Scientist: How does a binder grip a helical surface where greasy side chains sit among charged ones? It has to cover the former without leaving the latter buried and unpaired. Our target is a phosphopantetheine-binding protein from an unclassified Crossiella, possibly just one domain of it.

Target sequence: MEMVWDARFEALLRDALDGLPEDAPLTGQAELAALGLSSIRAMALLVALEREFDVEFDVEELDADMFTSPDSLWHALSGLMSTASH

Starting nanobody: QVQLVESGGGVVQAGGSLRLSCAASGSTFPLEVPAWYRQAPGNVRRLVAAISSFAGMINYEDSVRGRFTISRDNAENTVSLQMNSLKPEDTAIYYCNVIALVRPIRGIEESWGQGTQVTVSS

The two are predicted to dock like this:
């Protein structure tokens, strides 16, 4: 099932990838590792996502599977946004 | 643009210790992911350790875990690598690296230092 994500999320995710053409579609099932998301780029992406969406990732809540695809990463981020207080 | 200068390399006996330091200028360190890589002769450059702006997000290569400690000092704009229990296989050129996502202008920014030699003799 392909999730509908925020355009800001897609822009930051595309910035972290290497090998995805700018005009190519980014599908929810795409394998991010195959698109160049290294561990270091993933750390940089998390920093950028925290600042853009005003959330805090917790090391104990990080799951290696969250970086598998755009859908899995967006799902994790969405969960943090829904629990953030205003 | 980030400019990186490494220091602290040298020759040490196996079992010894060295502390590498990398001074960064030209950018805000809290928004960046500093890292150390190394390249042994005839091999590709490989990640050794990285530390994000979050104190709990540190990544180590398995062969250095427990022996090397990466740390950052945001006030001094430095990242350090404390290397203990050094082995001959740790001999390499060590490179400081910084990567950040910079929206909207460039996507991702990456900077490298010139490298510092570490030689561990048996």
């Amino acid at each position: 099932m392909e999730m509908v994500w925020d355009a800001r999320f897609e822009a930051l995710l595309r910035d972290a990838l290497d090998g995805l053409p700018e005009d190519a579609p980014l599908t929810g099932q795409a394998e991010l590792a195959a698109l160049g998301l290294s561990s270091i780029r993933a750390m940089a992406l998390l920093v950028a996502l925290e600042r853009e969406f005003d959330v805090e990732f917790d090391v104990e809540e990080l799951d290696a599977d969250m970086f598998t695809s755009p859908d899995s990463l967006w799902h994790a981020l969405s969960g943090l946004m829904s629990t953030a207080s205003h | 643009q980030v400019q990186l200068v490494e220091s602290g390399g040298g020759v040490v006996q196996a079992g010894g210790s060295l502390r590498l330091s990398c001074a960064a200028s030209g950018s805000t360190f809290p928004l960046e992911v500093p890292a150390w890589y190394r390249q042994a002769p005839g091999n590709v450059r490989r990640l050794v350790a990285a530390i994000s702006s979050f104190a709990g997000m540190i990544n180590y290569e398995d062969s250095v875990r427990g022996r090397f400690t990466i740390s950052r000092d945001n006030a001094e704009n430095t990242v350090s690598l404390q290397m203990n229990s050094l082995k001959p296989e740790d001999t390499a050129i060590y490179y400081c690296n910084v990567i950040a996502l910079v929206r909207p202008i460039r996507g991702i920014e990456e900077s490298w230092g010139q490298g510092t030699q570490v030689t561990v003799s048996s």

Colleague: Numbering runs sequentially along each chain. All the structures and outcomes here are predictions, with no experiment behind them. Each mutant is compared with the template, the best design so far, which at the outset has no reliable pose.

Scientist: What does S52G/L101W do?

Colleague: It ranks worse. These CDR2 and CDR3 mutations leave the binder still without a credible placement, so contacts cannot explain the loss.

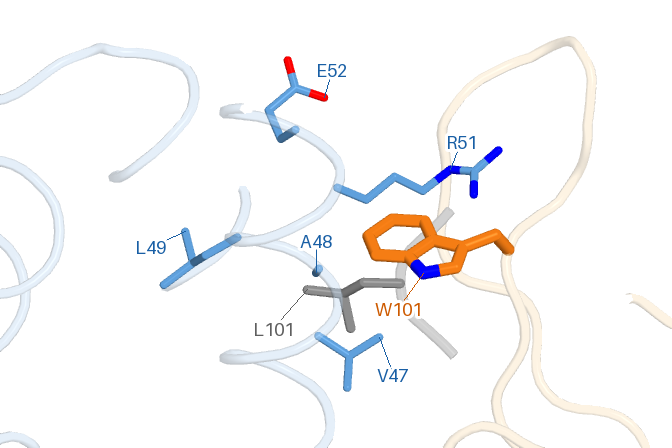
L101W near target Ala48, Arg51 and Glu52, with the old binder overlaid on the new pose; old side chains are gray, new ones orange and target residues blue. Only one of the repeated predictions is pictured each time, with dashes for its possible hydrogen bonds; only those that persist from model to model count as bonds in the text.

Scientist: And E32D/I105P?

Colleague: A predicted gain, making it the template. A defined pose emerges, with Asp32 in CDR1 lying against target Val47 and forming a salt bridge with target Arg51. Pro105 in CDR3 makes no lasting contact. The charge pair may anchor the binder, though proline could also help by stiffening its loop.

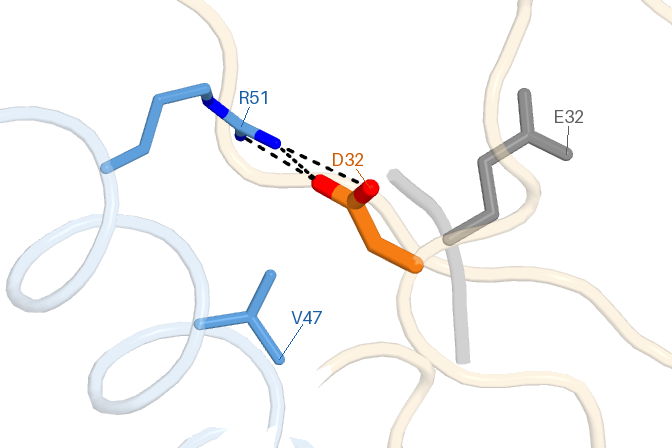
E32D with target Val47 and Arg51.

Scientist: What about G56R/I108L?

Colleague: It ranks better, and both mutations stay. In CDR2, Gly56 only grazes target Val59, while Arg56 brushes target Glu56 too. In CDR3, Leu108 lightly touches target Asp15 and Arg41, where isoleucine rested firmly on Arg41. A positive charge near Glu56 could help, but such faint contacts explain little.

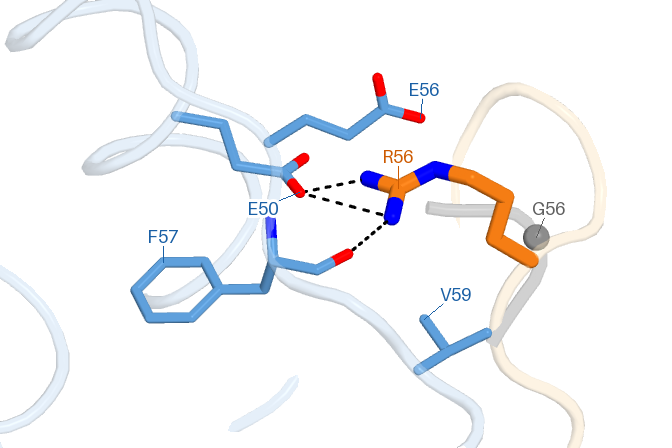
G56R with target Glu50, Glu56, Phe57 and Val59.

Scientist: How does L101Y/G107Y fare?

Colleague: It underperforms in silico. Leu101 fills a largely hydrophobic patch formed by target Leu12, Asp15, Ala16, Ala44, Leu45 and Ala48. Tyr101 covers less of it and hydrogen-bonds to target Glu52, while Tyr107, replacing a barely engaged glycine, settles on target Ala11 and Leu12. The pose shifts, pulling binder Met57 off target Leu46 and Leu62. Two bulky rings together may be hard to accommodate.

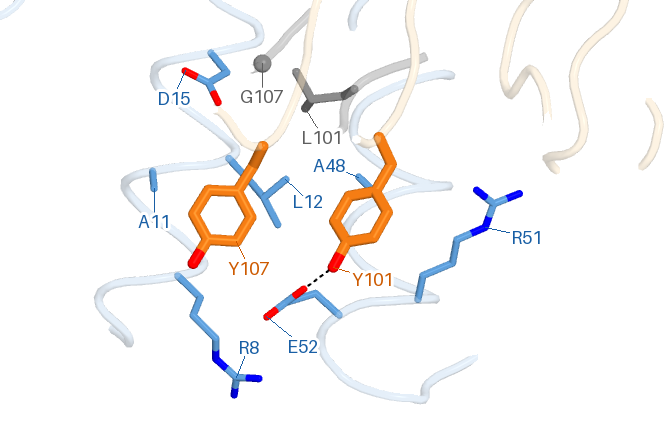
L101Y/G107Y with target Ala11, Leu12, Asp15 and Glu52.

Scientist: And R56F/R103H?

Colleague: A predicted loss. Phe56 gives up arginine's light contacts, and His103 in CDR3 reduces a salt bridge with target Glu52 to a hydrogen bond. Removing two positive charges near acidic residues is a plausible cause.

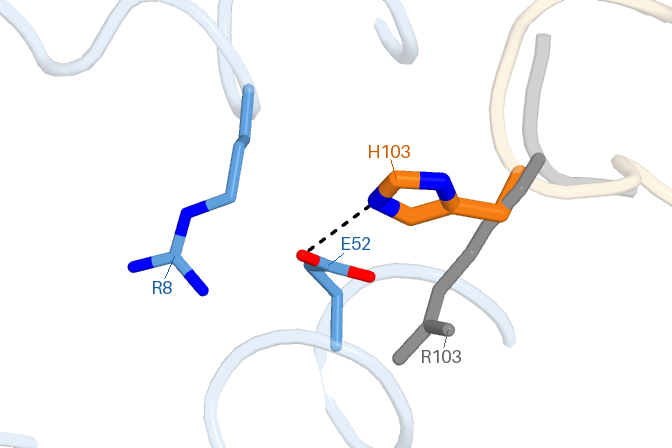
R103H with target Arg8 and Glu52.

Scientist: What happens with S52V/R56G/G107Y?

Colleague: It ranks worse. The binder adopts a different pose: Val52 meets target Ser39, whereas serine skimmed target Met43 and Val47. Gly56 just reaches target Ala64, and Tyr107 finds no stable partner. With everything moving, no single mutation can be blamed.

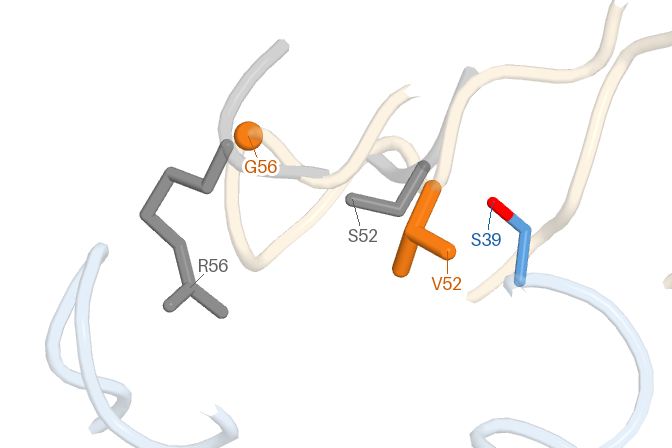
R56G/S52V near target Ser39, with the old binder overlaid on the new pose.

Scientist: What about I99L alone?

Colleague: It is predicted to stabilize the complex and joins the template. This CDR3 residue keeps target Ile40 and Ala44 and adds Arg41, against which binder Leu108 now also rests. The volume is unchanged, so moving the branch away from the backbone probably improves the fit.

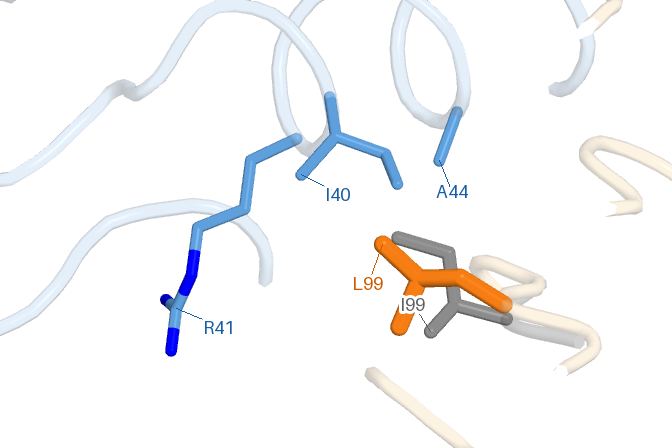
I99L with target Ile40, Arg41 and Ala44.

Scientist: And F54S/L101Y/P104E?

Colleague: It outperforms the template in silico and replaces it. This time Tyr101 retains most of leucine's patch, losing Ala16 and a backbone hydrogen bond to target Arg51 but gaining one to the backbone of target Leu12. Ser54 and Glu104 have no persistent contacts. Binder Arg106 gains a salt bridge with target Asp15 and a hydrogen bond to the target's Ala11 backbone, while binder Arg103 loses target Glu52. The credit is shared, but how tyrosine sits seems to depend on its neighbours.

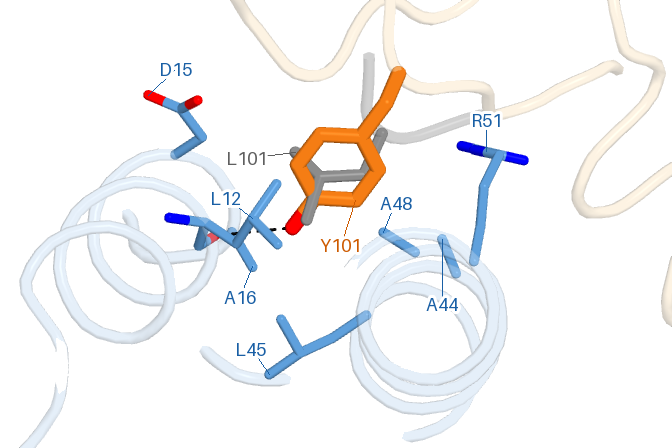
L101Y with target Leu12, Asp15, Ala44, Leu45 and Ala48.

Scientist: What does T28D/P34M do?

Colleague: It is predicted to be advantageous, and both are carried forward. Neither CDR1 position holds the target before or after, yet binder Ser52 and Asn59 now press against target Met43. The effect is presumably indirect, perhaps through loop shape.

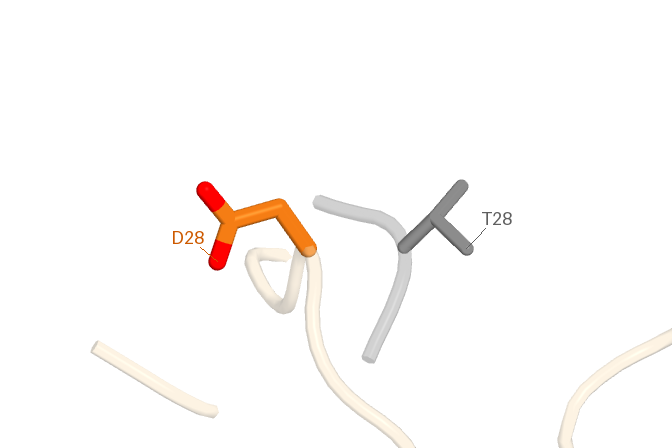
T28D, with no target residue close enough to draw.

Scientist: How about L99A/Y101N/G107R?

Colleague: A large predicted loss. Ala99 keeps only target Ile40. Asn101 preserves the hydrogen bond to target Leu12 but covers just Leu45 and Ala48. Arg107 gains hydrogen bonds to the target backbone, but sits beside the like charge of target Arg41, and binder Arg106 loses its salt bridge. The new polar contacts apparently cannot make up for lost packing and possible repulsion.

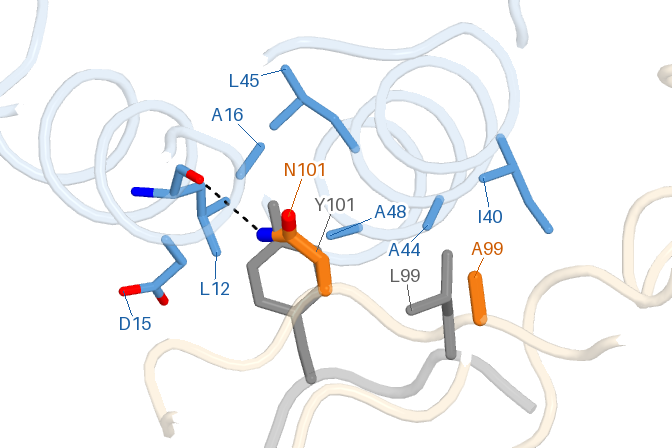
Y101N/L99A with target Leu12, Ile40, Ala44, Leu45 and Ala48.

Scientist: And V33W/R56Q?

Colleague: It ranks far worse, with no trustworthy pose left. In the template, Val33 in CDR1 nestles among target Ile40, Met43 and Ala44. Arg56 by now forms salt bridges with target Glu50 and Glu56 and hydrogen-bonds to the target's Phe57 backbone. Tryptophan is probably too large for valine's space, and glutamine lacks arginine's charge; either could matter.

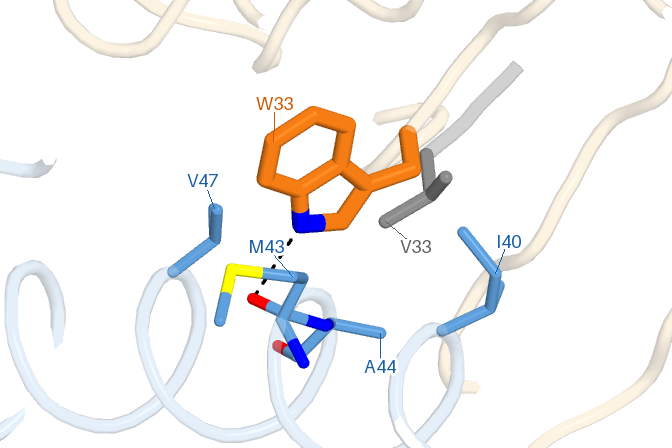
V33W with target Ile40, Met43, Ala44 and Val47.

Scientist: What about R56H/Y101I?

Colleague: It is predicted to destabilize the complex. His56 lies against target Val59, without arginine's salt bridges. Ile101 still covers much of the hydrophobic patch, but trades the hydrogen bond to target Leu12 for one from its own backbone to target Arg51. Binder Ser52 and Asn59 also release target Met43. Packing alone seems not to replace the lost polar interactions.

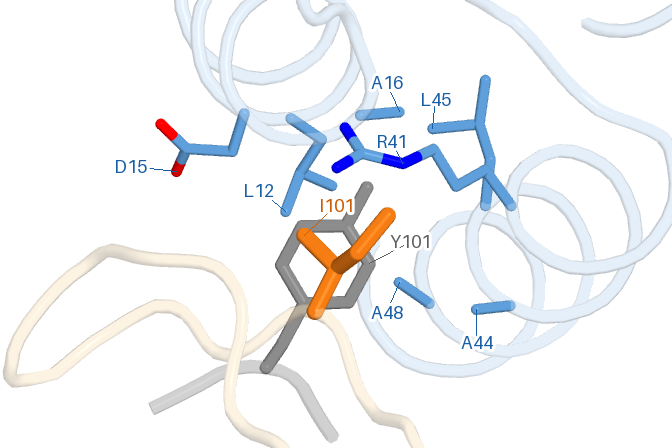
Y101I with target Leu12, Ala16, Ala44 and Leu45.

Scientist: And S52G/N59S?

Colleague: It is predicted to be tolerated, ranking about level, so the template stays. Both smaller residues loosen their hold on target Met43, while binder Pro30 picks up target Arg51 and binder Met57 picks up target Phe57. The weakened contacts may be minor, or offset by the new ones.

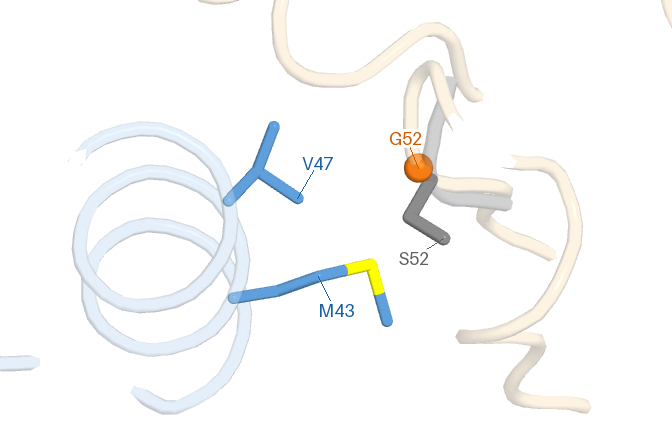
S52G with target Met43 and Val47.

Scientist: How does M57H/L99W/L108P do?

Colleague: It underperforms badly in silico. His57 in CDR2 keeps methionine's contacts with target Met43, Leu46 and Leu62 and adds a hydrogen bond to target Glu50. But Trp99 loses target Ile40, and Pro108 exchanges target Ala16, Arg41 and Ala44 for Asp15 alone. Binder Arg106 loses its salt bridge too. The contacts point toward a disturbed CDR3, though histidine cannot be cleared.

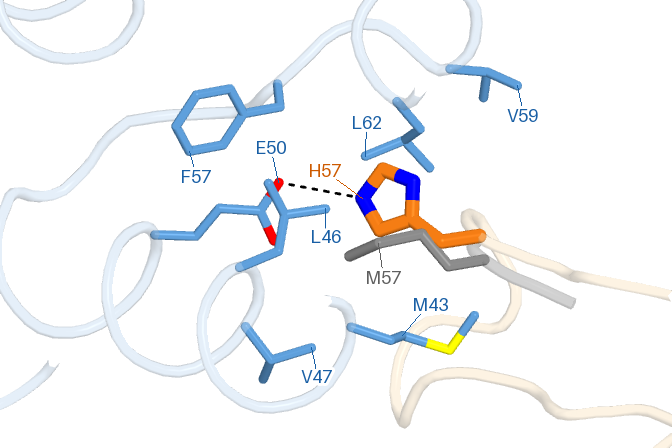
M57H with target Met43, Leu46, Glu50 and Leu62.

Scientist: What about Y101G by itself?

Colleague: It ranks worse. Glycine loses all of tyrosine's packing and its hydrogen bond. Binder Ala50 and Leu108 slip off target Ile40 and Arg41 respectively, and binder Arg103 approaches the like-charged target Arg51. As a lone mutation, it shows that this side chain contributes, probably by both filling the patch and steadying the loop.

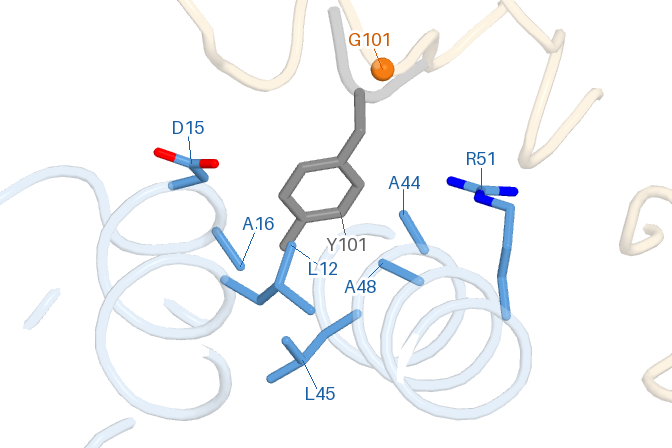
Y101G with target Leu12, Asp15, Ala44, Leu45 and Ala48.

Scientist: And N97M?

Colleague: No appreciable predicted change, so it is not kept. At the base of CDR3, methionine leans on target Ile40, which asparagine barely reaches, but binder Tyr101 loses target Ala44. An added contact need not be a net gain.

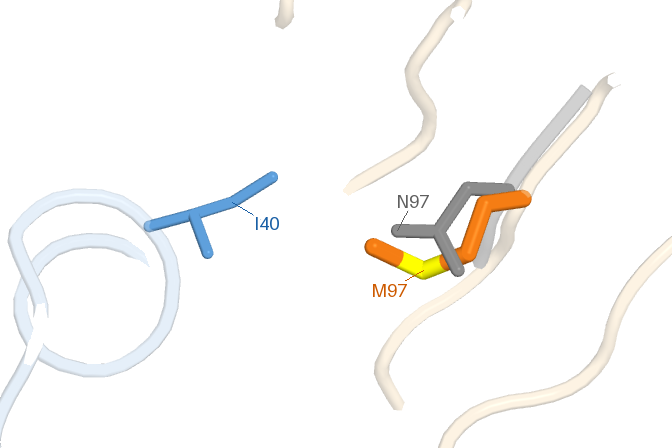
N97M with target Ile40.

Scientist: What does D32E/L99W do?

Colleague: It is predicted to be severely damaging. Glu32 keeps aspartate's contacts with target Ala44 and Val47 and its salt bridge with Arg51. Trp99 loses target Ala44, and binder Asn59 leaves target Met43. Both mutants with Trp99 fall sharply, suggesting that the ring is too bulky, but neither isolates it, and the longer acid may also cost something.

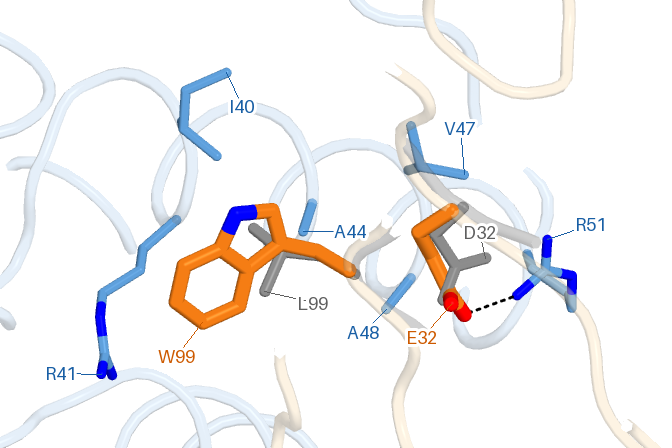
D32E/L99W with target Ile40, Arg41, Ala44, Val47 and Arg51.

Scientist: And D32W/Y101M?

Colleague: Another large predicted loss. Trp32 lies across target Val47, Ala48 and Arg51 but cannot form the salt bridge. Met101 touches target Asp15, Ala16 and Ala48, giving up Leu12, Ala44, Leu45 and the hydrogen bond. Two likely anchors weaken together.

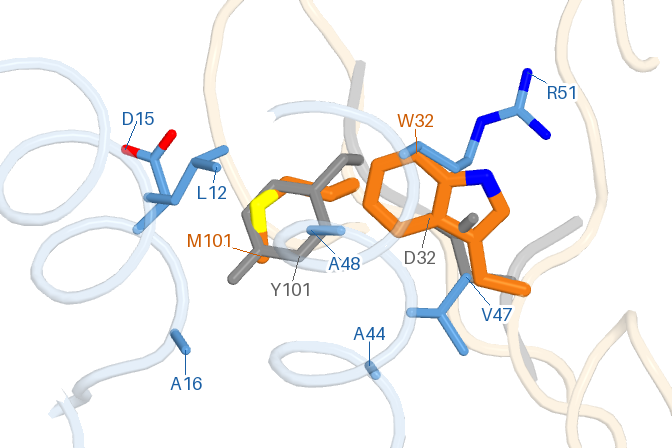
Y101M/D32W with target Leu12, Asp15, Val47, Ala48 and Arg51.

Scientist: What about V33I?

Colleague: It ranks about the same and is not adopted. Isoleucine contacts target Ile40, Met43 and Ala44 just as valine does, though binder Ser52 loses Met43. There seems to be room for an extra carbon, but no reward.

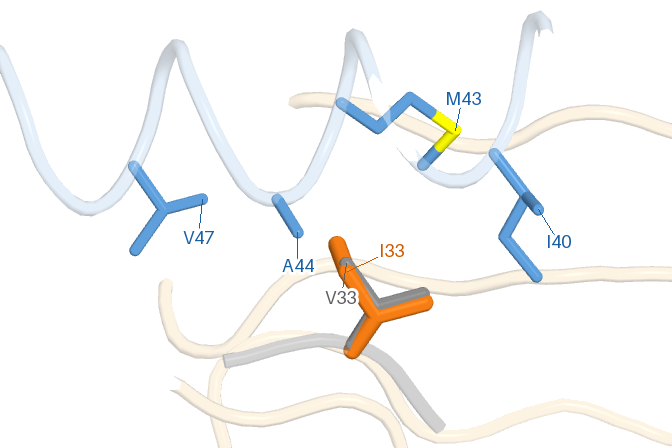
V33I with target Ile40, Met43, Ala44 and Val47.

Scientist: Which design comes out best overall?

Colleague: The template carrying T28D/E32D/P34M/F54S/G56R/I99L/L101Y/P104E/I105P/I108L. It ranks far better than the start, and its interface is predicted with confidence.

Final nanobody: QVQLVESGGGVVQAGGSLRLSCAASGSDFPLDVMAWYRQAPGNVRRLVAAISSSARMINYEDSVRGRFTISRDNAENTVSLQMNSLKPEDTAIYYCNVLAYVREPRGLEESWGQGTQVTVSS

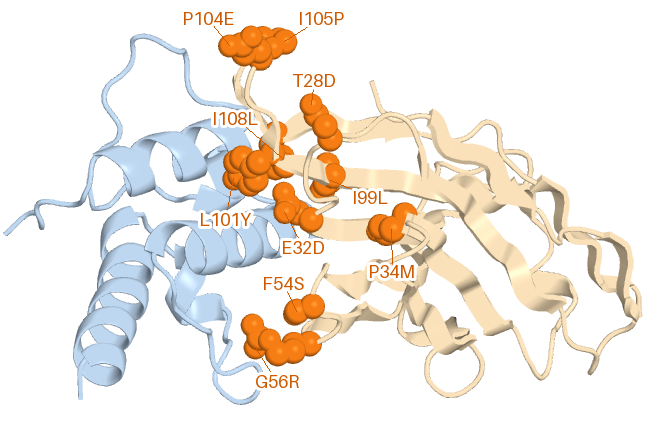
The final complex, with the target pale blue, the binder pale orange and side chains that differ from the start as orange spheres.

Scientist: So what does this target want from a binder?

Colleague: The predictions favor moderately sized hydrophobic side chains over the target helix bearing Ile40, Met43 and Ala44: valine or isoleucine at binder position 33, and leucine at 99 and 108. Framework Tyr37 and binder Ala50 also cover target Ile40, while binder Met57 reaches target Met43, Leu46 and Leu62. Position 101 suits a substantial side chain spanning target Leu12, Leu45 and Ala48, with tyrosine adding a hydrogen bond to the backbone.

Around that core they favor matched charges: binder Asp32 with target Arg51, binder Arg56 with target Glu50 and Glu56, and binder Arg106 with target Asp15.

They disfavor stripping away the side chain at binder position 101. Less certainly, since these mutations come in combination, they argue against tryptophan at 32, 33 or 99, alanine at 99, tyrosine or arginine at 107, proline at 108, and losing the positive charge at 56.